User: What chemical problem does this site on dihydrodipicolinate reductase from Rhodobacterales pose for a nanobody?

Target: MFTTLRLGLAACLTAMLPAMAAAELAKLDSRSGFVTAVAGKTLAIPLYGIRLQVSGDGKIRGKAVGRPVKGDWTWQGGFFCRTLFWGEREFPYNCQRVDLGGDTIRFTSDRGAGRSADFDLR

Starting nanobody: QVQLQESGGGLVQTGGSLRLSCKASGRSLSSFDMAWSRQAPGKQREFVASIFSSDGSPYYSGSVKGRFTVSRDNAKETVYLQMNDLKPEDSAVYYCAALDFEGGSFLFDFTDYWGRGTQVTVSS

Co-folded model of the target and the binder:
Amino acid sequence: MFTTLRLGLAACLTAMLPAMAAAELAKLDSRSGFVTAVAGKTLAIPLYGIRLQVSGDGKIRGKAVGRPVKGDWTWQGGFFCRTLFWGEREFPYNCQRVDLGGDTIRFTSDRGAGRSADFDLR
Amino acid sequence: QVQLQESGGGLVQTGGSLRLSCKASGRSLSSFDMAWSRQAPGKQREFVASIFSSDGSPYYSGSVKGRFTVSRDNAKETVYLQMNDLKPEDSAVYYCAALDFEGGSFLFDFTDYWGRGTQVTVSS
């Protein structure tokens, strides 16, 4: 019984496991894979009014909690490294692990050692 | 810790108005950026409006801009949402939130406090 649960089978749905469980996420290792995942998409967290666009030219734009977001990013050593402003507040340079699965993209700060945020890809 | 209680919801016809209130207790409201979100049946909770503690600047989602007005009265420990020209798509449970940003390295590294919500129903 427990061995079959390790395979992530559809039995998770019959065991009343929440369907909201994040899709199996896998680390994005390349800049090109990252750009493919985010190109033309909105990264959203509706609860906080967060809608961001991350473009292949190294720009971040959007809004969060009603204020504009502006930033820049690069891909370095398998990490998404960025600086952003939320209104006038600077969120300084931070390199983040990126995981992707289904329509969910996860950023984990401090090269994967920090806190995570999950965005819906729309 | 801060506790939030929304009030002022109810049933109203299309084109009508309601004023929601969010009363805070426990900590002074002046130390928080405040927000309103809403959740319609079967949908994710979504941002409506915010008002910042630093300068009182209000911000609105595109769906409510020009119809809703957020304000705060720190002396009464209350945040308001004036909702005008209401539409059936505005029907939802409205939640008040207090956001305490502690200067983390990522935008979402903050403590949030939520009220229990108040129902707004807009009939055709």

Reply: Its strands and loops mix hydrophobic side chains with arginines, so a binder must cover greasy patches without burying unpaired charge. All structures and binding outcomes here are computed, and none has been measured. Numbering is sequential along each chain, not antibody-specific.

User: The binder's Tyr59, in CDR2, rests against target Gly66. Does a p.Tyr59Trp mutant retain, exceed or fall short of the starting design's binding?

Reply: It is predicted to retain it. The larger ring also reaches target Arg67 and Pro68, to no evident benefit. The starting design remains the reference, the best so far.

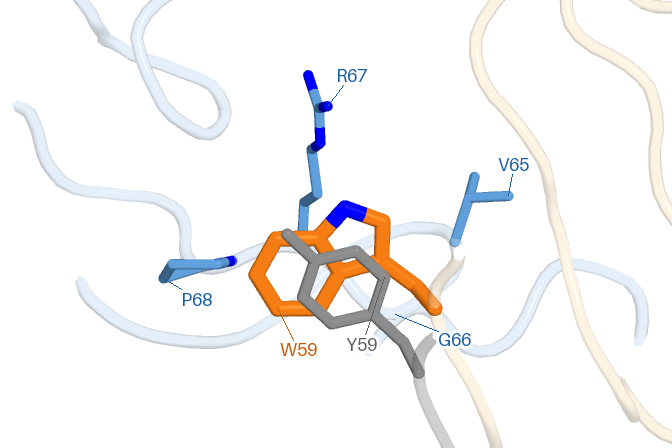
p.Tyr59Trp beside target Gly66, Arg67 and Pro68, with the old side chain gray, the new one orange and target residues blue. Dashes in these pictures mark polar contacts in a single prediction; the discussion ignores those that don't recur across predictions.

User: Asp109 in CDR3 forms a salt bridge with target Arg115. Does p.Asp109Tyr improve binding?

Reply: No, the prediction is roughly neutral. Tyrosine hydrogen-bonds to Arg115 and lies against it and target Ser116, perhaps offsetting the lost charge pair. Asp109 stays.

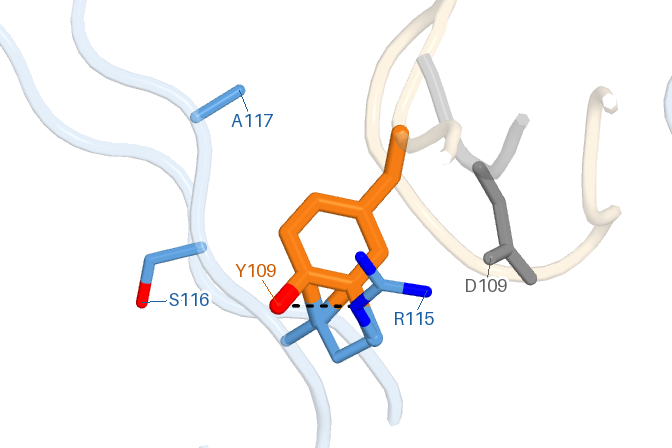
p.Asp109Tyr with target Arg115 and Ser116.

User: Phe106 in CDR3 only grazes target Arg82 and Phe91. What's the likely effect of p.Phe106Asn?

Reply: A predicted gain. Asparagine hydrogen-bonds to target Arg82, Gln96 and Ser109, polar groups that probably suit a small amide better than a ring. This mutant becomes the reference.

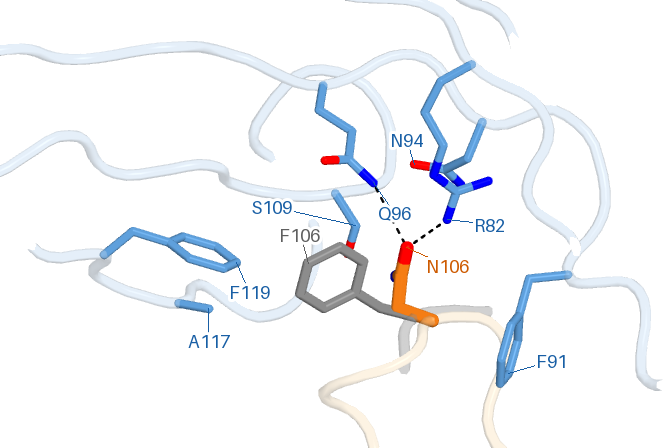
p.Phe106Asn among target Arg82, Gln96 and Ser109.

User: Given those hydrogen bonds, how would you describe the impact of p.Asn106Lys?

Reply: Strongly negative, by prediction. No reliable bound arrangement emerges, so its contacts are unknown, though a positive charge beside target Arg82 is plausibly repelled. Asn106 stays.

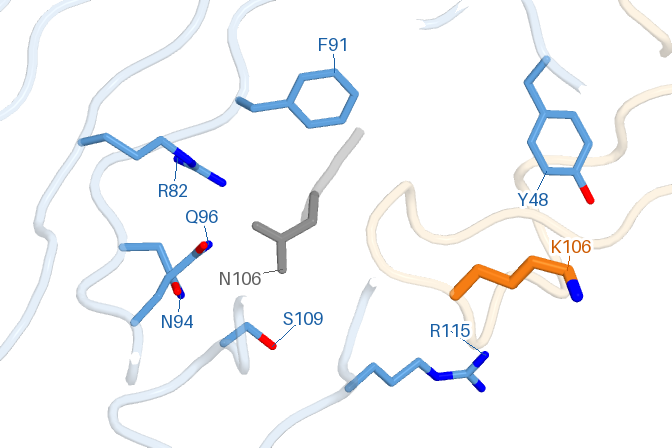
p.Asn106Lys laid onto the earlier design's pose, near target Arg82, Gln96 and Ser109.

User: Ser50 in CDR2 touches target Val65 and hydrogen-bonds to its backbone. Describe the change in affinity from p.Ser50Leu together with p.Asn106Trp.

Reply: Predicted affinity falls. Leucine keeps only the packing on Val65, tryptophan lies against target Phe91, Pro92 and Asn94, and the binder shifts. Both positions lose hydrogen bonds, so either could be responsible. Neither substitution is kept.

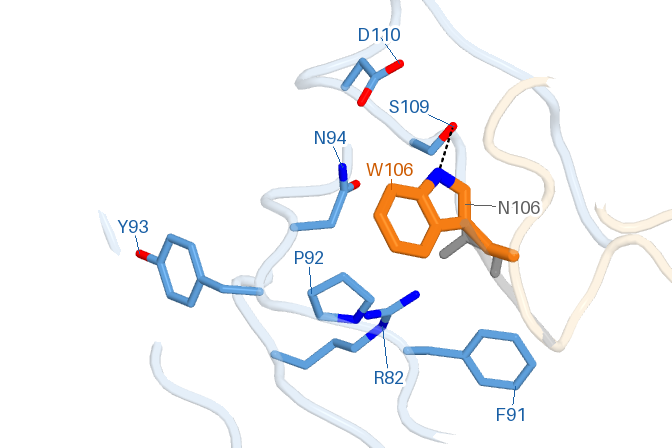
p.Asn106Trp near target Phe91, Pro92 and Asn94.

User: Phe101 in CDR3 contacts target Trp86, and its backbone hydrogen-bonds to target Arg89. Is p.Phe101Tyr an improvement or a regression?

Reply: Neither; it is modelled as on par. Tyrosine sits against target Trp86, Arg89 and Phe91, suggesting that either ring serves. Phe101 stays.

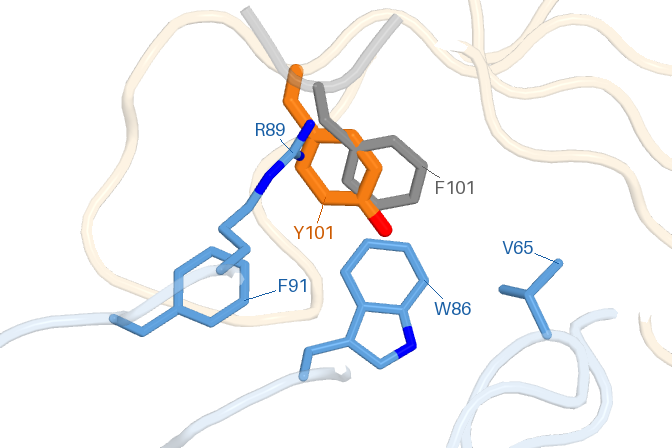
p.Phe101Tyr with target Trp86, Arg89 and Phe91.

User: Back at Asn106 and its polar partners, does p.Asn106Leu match, exceed or fall short of the reference?

Reply: It falls short in the predictions. Leucine merely brushes target Arg82, Phe91 and Gln96. It is close to asparagine in size, so the missing hydrogen bonding is the likely cause. Asn106 stays.

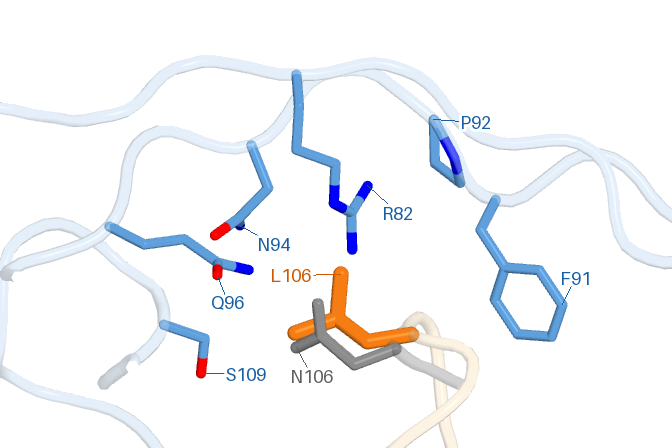
p.Asn106Leu near target Arg82, Phe91 and Gln96.

User: Phe110 in CDR3 leans on target Tyr48. Does p.Phe110Gly improve binding?

Reply: No, predicted binding worsens. Glycine leaves Tyr48 and scarcely reaches target Arg115, while binder residues 107 and 108 also lose contacts. The ring may both cover Tyr48 and brace the loop, and it stays.

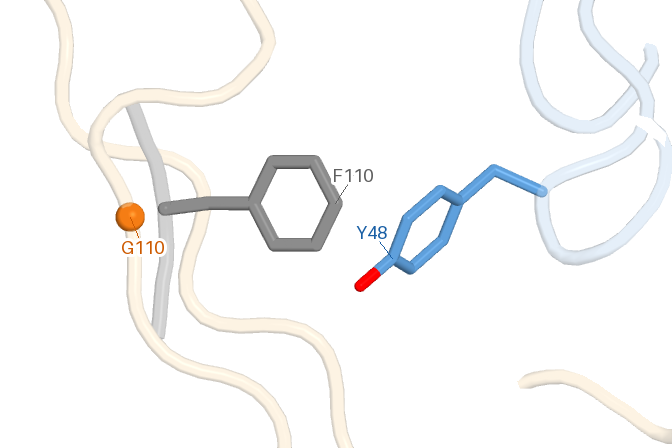
p.Phe110Gly beside target Tyr48.

User: Ser54 in CDR2 makes only glancing contact with target Arg67. What's the likely effect of p.Ser54Asp?

Reply: Binding is expected to gain. Aspartate forms salt bridges with target Arg67 and Arg89, and the binder's Asp55 and Tyr59 also engage Arg67. Negative charge seems to suit this basic patch, and the mutant becomes the reference.

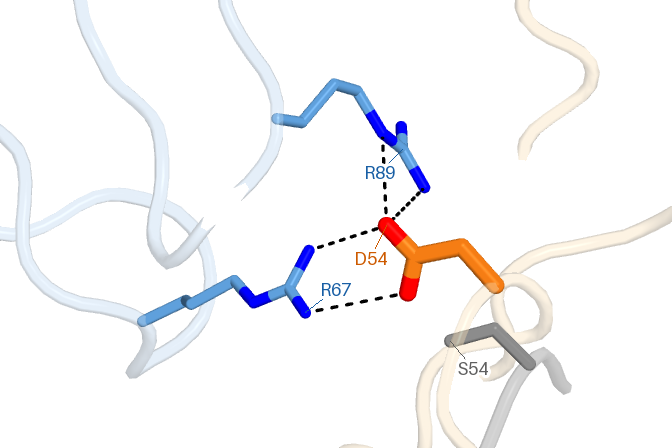
p.Ser54Asp with target Arg67 and Arg89.

User: In CDR3, Gly104 skims target Phe91, and the Ser105 backbone hydrogen-bonds to target Arg82. What is the impact of p.Gly104Val plus p.Ser105Thr?

Reply: Positive, according to the predictions. The Val104 backbone hydrogen-bonds to target Arg89, while Thr105 lightly touches target Phe91 and Pro92. Binder Asp54 loses Arg89, but framework Ser37 and Phe47 gain backbone hydrogen bonds to target Leu47 and Pro46, respectively. The branched side chains may steady the loop, though this mutant cannot apportion credit. Both enter the reference.

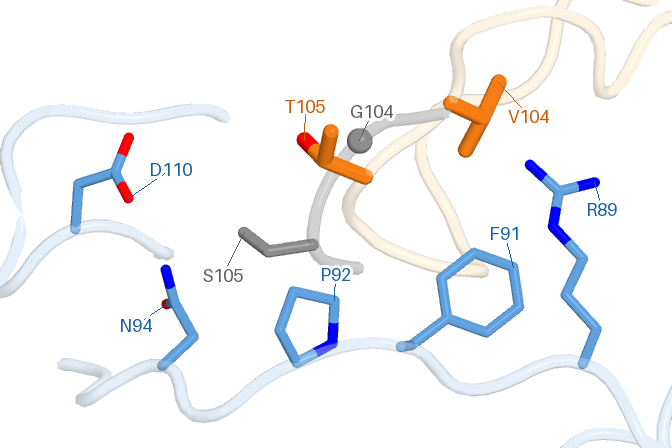
p.Gly104Val and p.Ser105Thr near target Arg89, Phe91 and Pro92.

User: Leu107 in CDR3 nestles against target Trp86 and Phe91. How does affinity change with p.Leu107Ile?

Reply: Computed affinity falls. Isoleucine keeps both partners and adds target Ala64, so the contacts don't explain the loss. Leu107 stays.

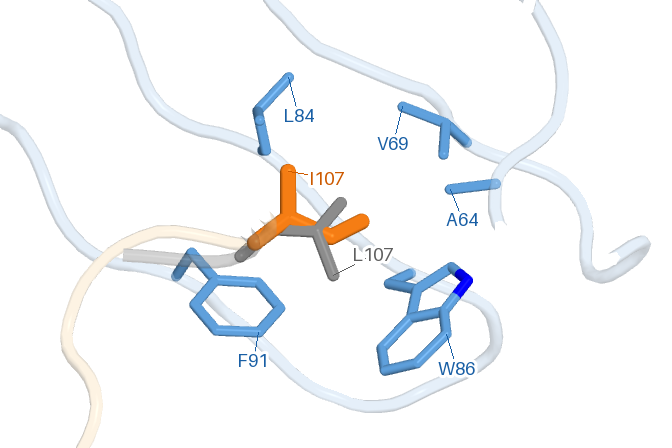
p.Leu107Ile among target Ala64, Trp86 and Phe91.

User: Val104 bonds to target Arg89 through its backbone. Is p.Val104Ser an improvement or a regression?

Reply: A predicted regression. Serine loses that bond and only grazes target Phe91. With Thr105 unchanged, this suggests valine itself matters, perhaps by shaping the backbone. It stays.

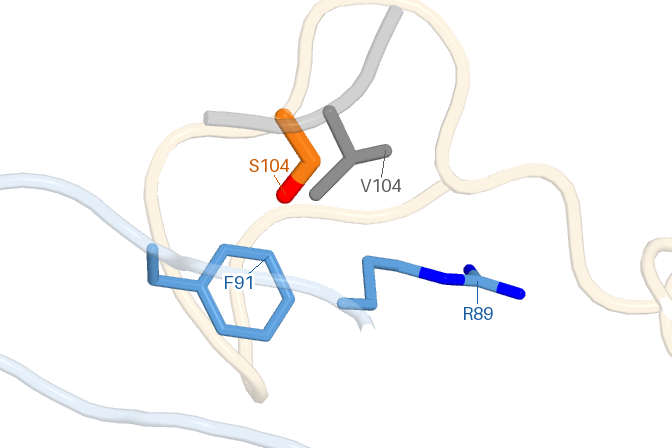
p.Val104Ser near target Arg89 and Phe91.

User: Asp33 in CDR1 hardly reaches target Trp86, and Asn106 now hydrogen-bonds to target Arg82 alone. Does p.Asp33Phe with p.Asn106Ser retain, exceed or fall short of the reference's binding?

Reply: It falls far short, as modelled. Ser106 keeps the Arg82 bond and Phe33 presses on target Arg67 and Trp86, but binder Phe47 and Ser50 lose their packing on target Val65. The ring may crowd this region, though the substitutions aren't separated. Neither is kept.

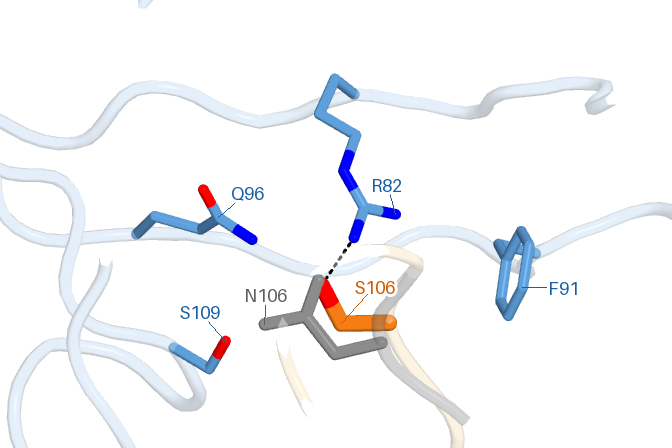
p.Asn106Ser near target Arg82, Gln96 and Ser109.

User: Phe108 in CDR3 covers target Ile50, Leu52, Ala117 and Phe119. Does p.Phe108Lys improve binding?

Reply: No, it is predicted to weaken it. Lysine touches target Ile45 and Ala117, abandoning most of a hydrophobic patch that probably favors a ring over a charge. Phe108 stays.

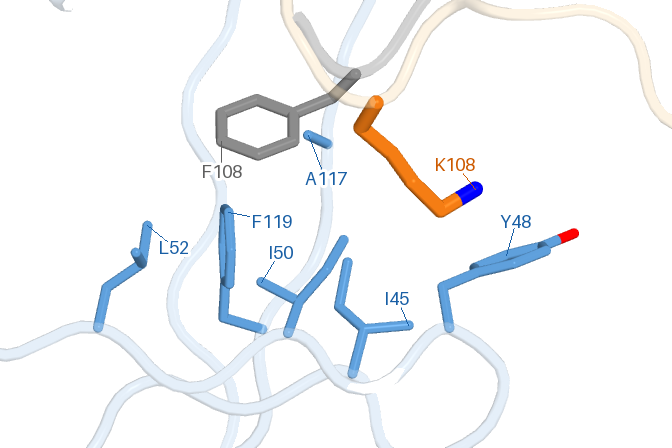
p.Phe108Lys with target Ile45, Ile50, Ala117 and Phe119.

User: Tyr59 now spans target Gly66, Arg67 and Pro68, hydrogen-bonding to Arg67, while Thr105 brushes target Phe91 and Pro92. What's the likely effect of p.Tyr59Asp with p.Thr105Tyr?

Reply: A large predicted loss. Asp59 keeps Gly66 and pairs with target Lys63 but releases Arg67 and Pro68, and binder Asp55 loses its salt bridge. Tyr105 remains peripheral. Removing the ring at 59 is a plausible cause, but Tyr105 may contribute. Both are discarded.

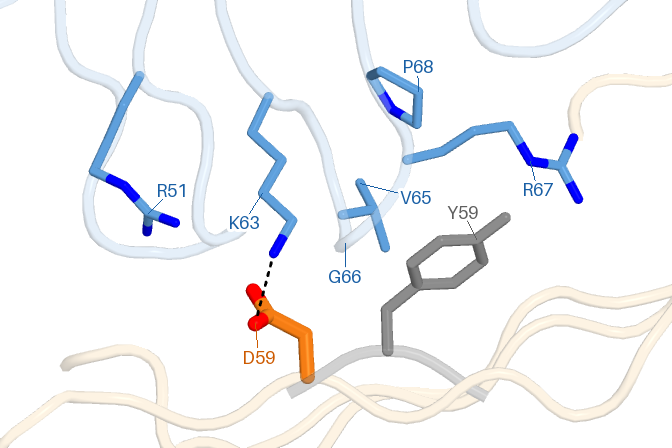
p.Tyr59Asp near target Lys63, Gly66, Arg67 and Pro68.

User: Phe110 still rests on target Tyr48. How would you describe the impact of p.Phe110Arg?

Reply: Sharply negative in the predictions. Arginine still touches Tyr48, but binder Phe47 loses its hold on target Pro46 and Tyr48. As with glycine, the disturbance spreads, suggesting that the ring supports surrounding contacts. Phe110 stays.

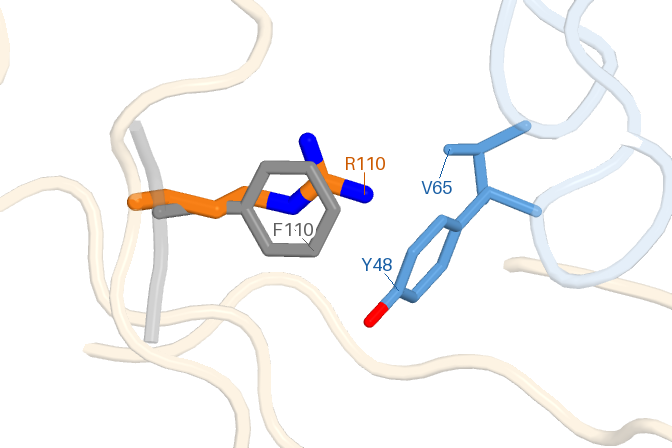
p.Phe110Arg with target Tyr48 and Val65.

User: Asp33 sits at the fringe of target Trp86. Describe the change in affinity from p.Asp33Val.

Reply: Predicted affinity rises. Valine only lightly touches target Val65 and Trp86, so new contacts explain little. A compact, uncharged residue may simply cost less to bury beside them. This mutant becomes the reference.

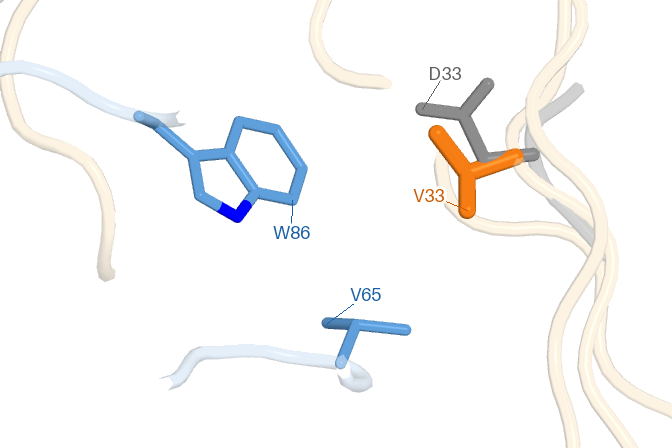
p.Asp33Val beside target Val65 and Trp86.

User: Which design comes out best overall?

Reply: The one carrying p.Asp33Val, p.Ser54Asp, p.Gly104Val, p.Ser105Thr and p.Phe106Asn. It is predicted to bind far better than the starting nanobody, with a confidently modelled interface.

Final nanobody: QVQLQESGGGLVQTGGSLRLSCKASGRSLSSFVMAWSRQAPGKQREFVASIFSDDGSPYYSGSVKGRFTVSRDNAKETVYLQMNDLKPEDSAVYYCAALDFEGVTNLFDFTDYWGRGTQVTVSS

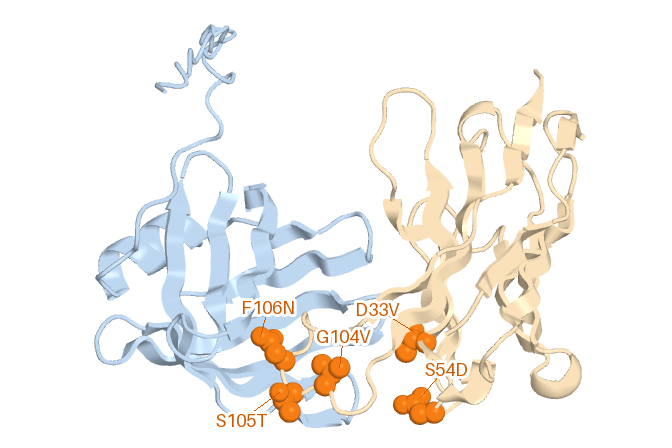
The final complex, with the target pale blue, the binder pale orange and side chains that differ from the start as orange spheres.

User: What does this target want from a binder?

Reply: The predictions favor hydrophobic CDR3 side chains on its greasy patches: Phe108 on target Ile50, Ala117 and Phe119, Phe110 on target Tyr48, and Leu107 and an aromatic 101 on target Trp86. Framework Ser37, Phe47 and Trp114 hold the target's Pro46 to Tyr48 loop, although they were never varied.

The target's arginines favor polar partners: Asp54 and Asp55 for Arg67, with an aromatic 59 alongside, Asn106 for Arg82, and aspartate or tyrosine at 109 for Arg115. Valine is favored at binder position 104, whose backbone meets target Arg89, and at 33.

The predictions disfavor positive charge at binder positions 106, 108 and 110, hydrophobic residues at 106, glycine at 110, serine at 104 and isoleucine at 107. Extra contacts alone do not assure a predicted gain.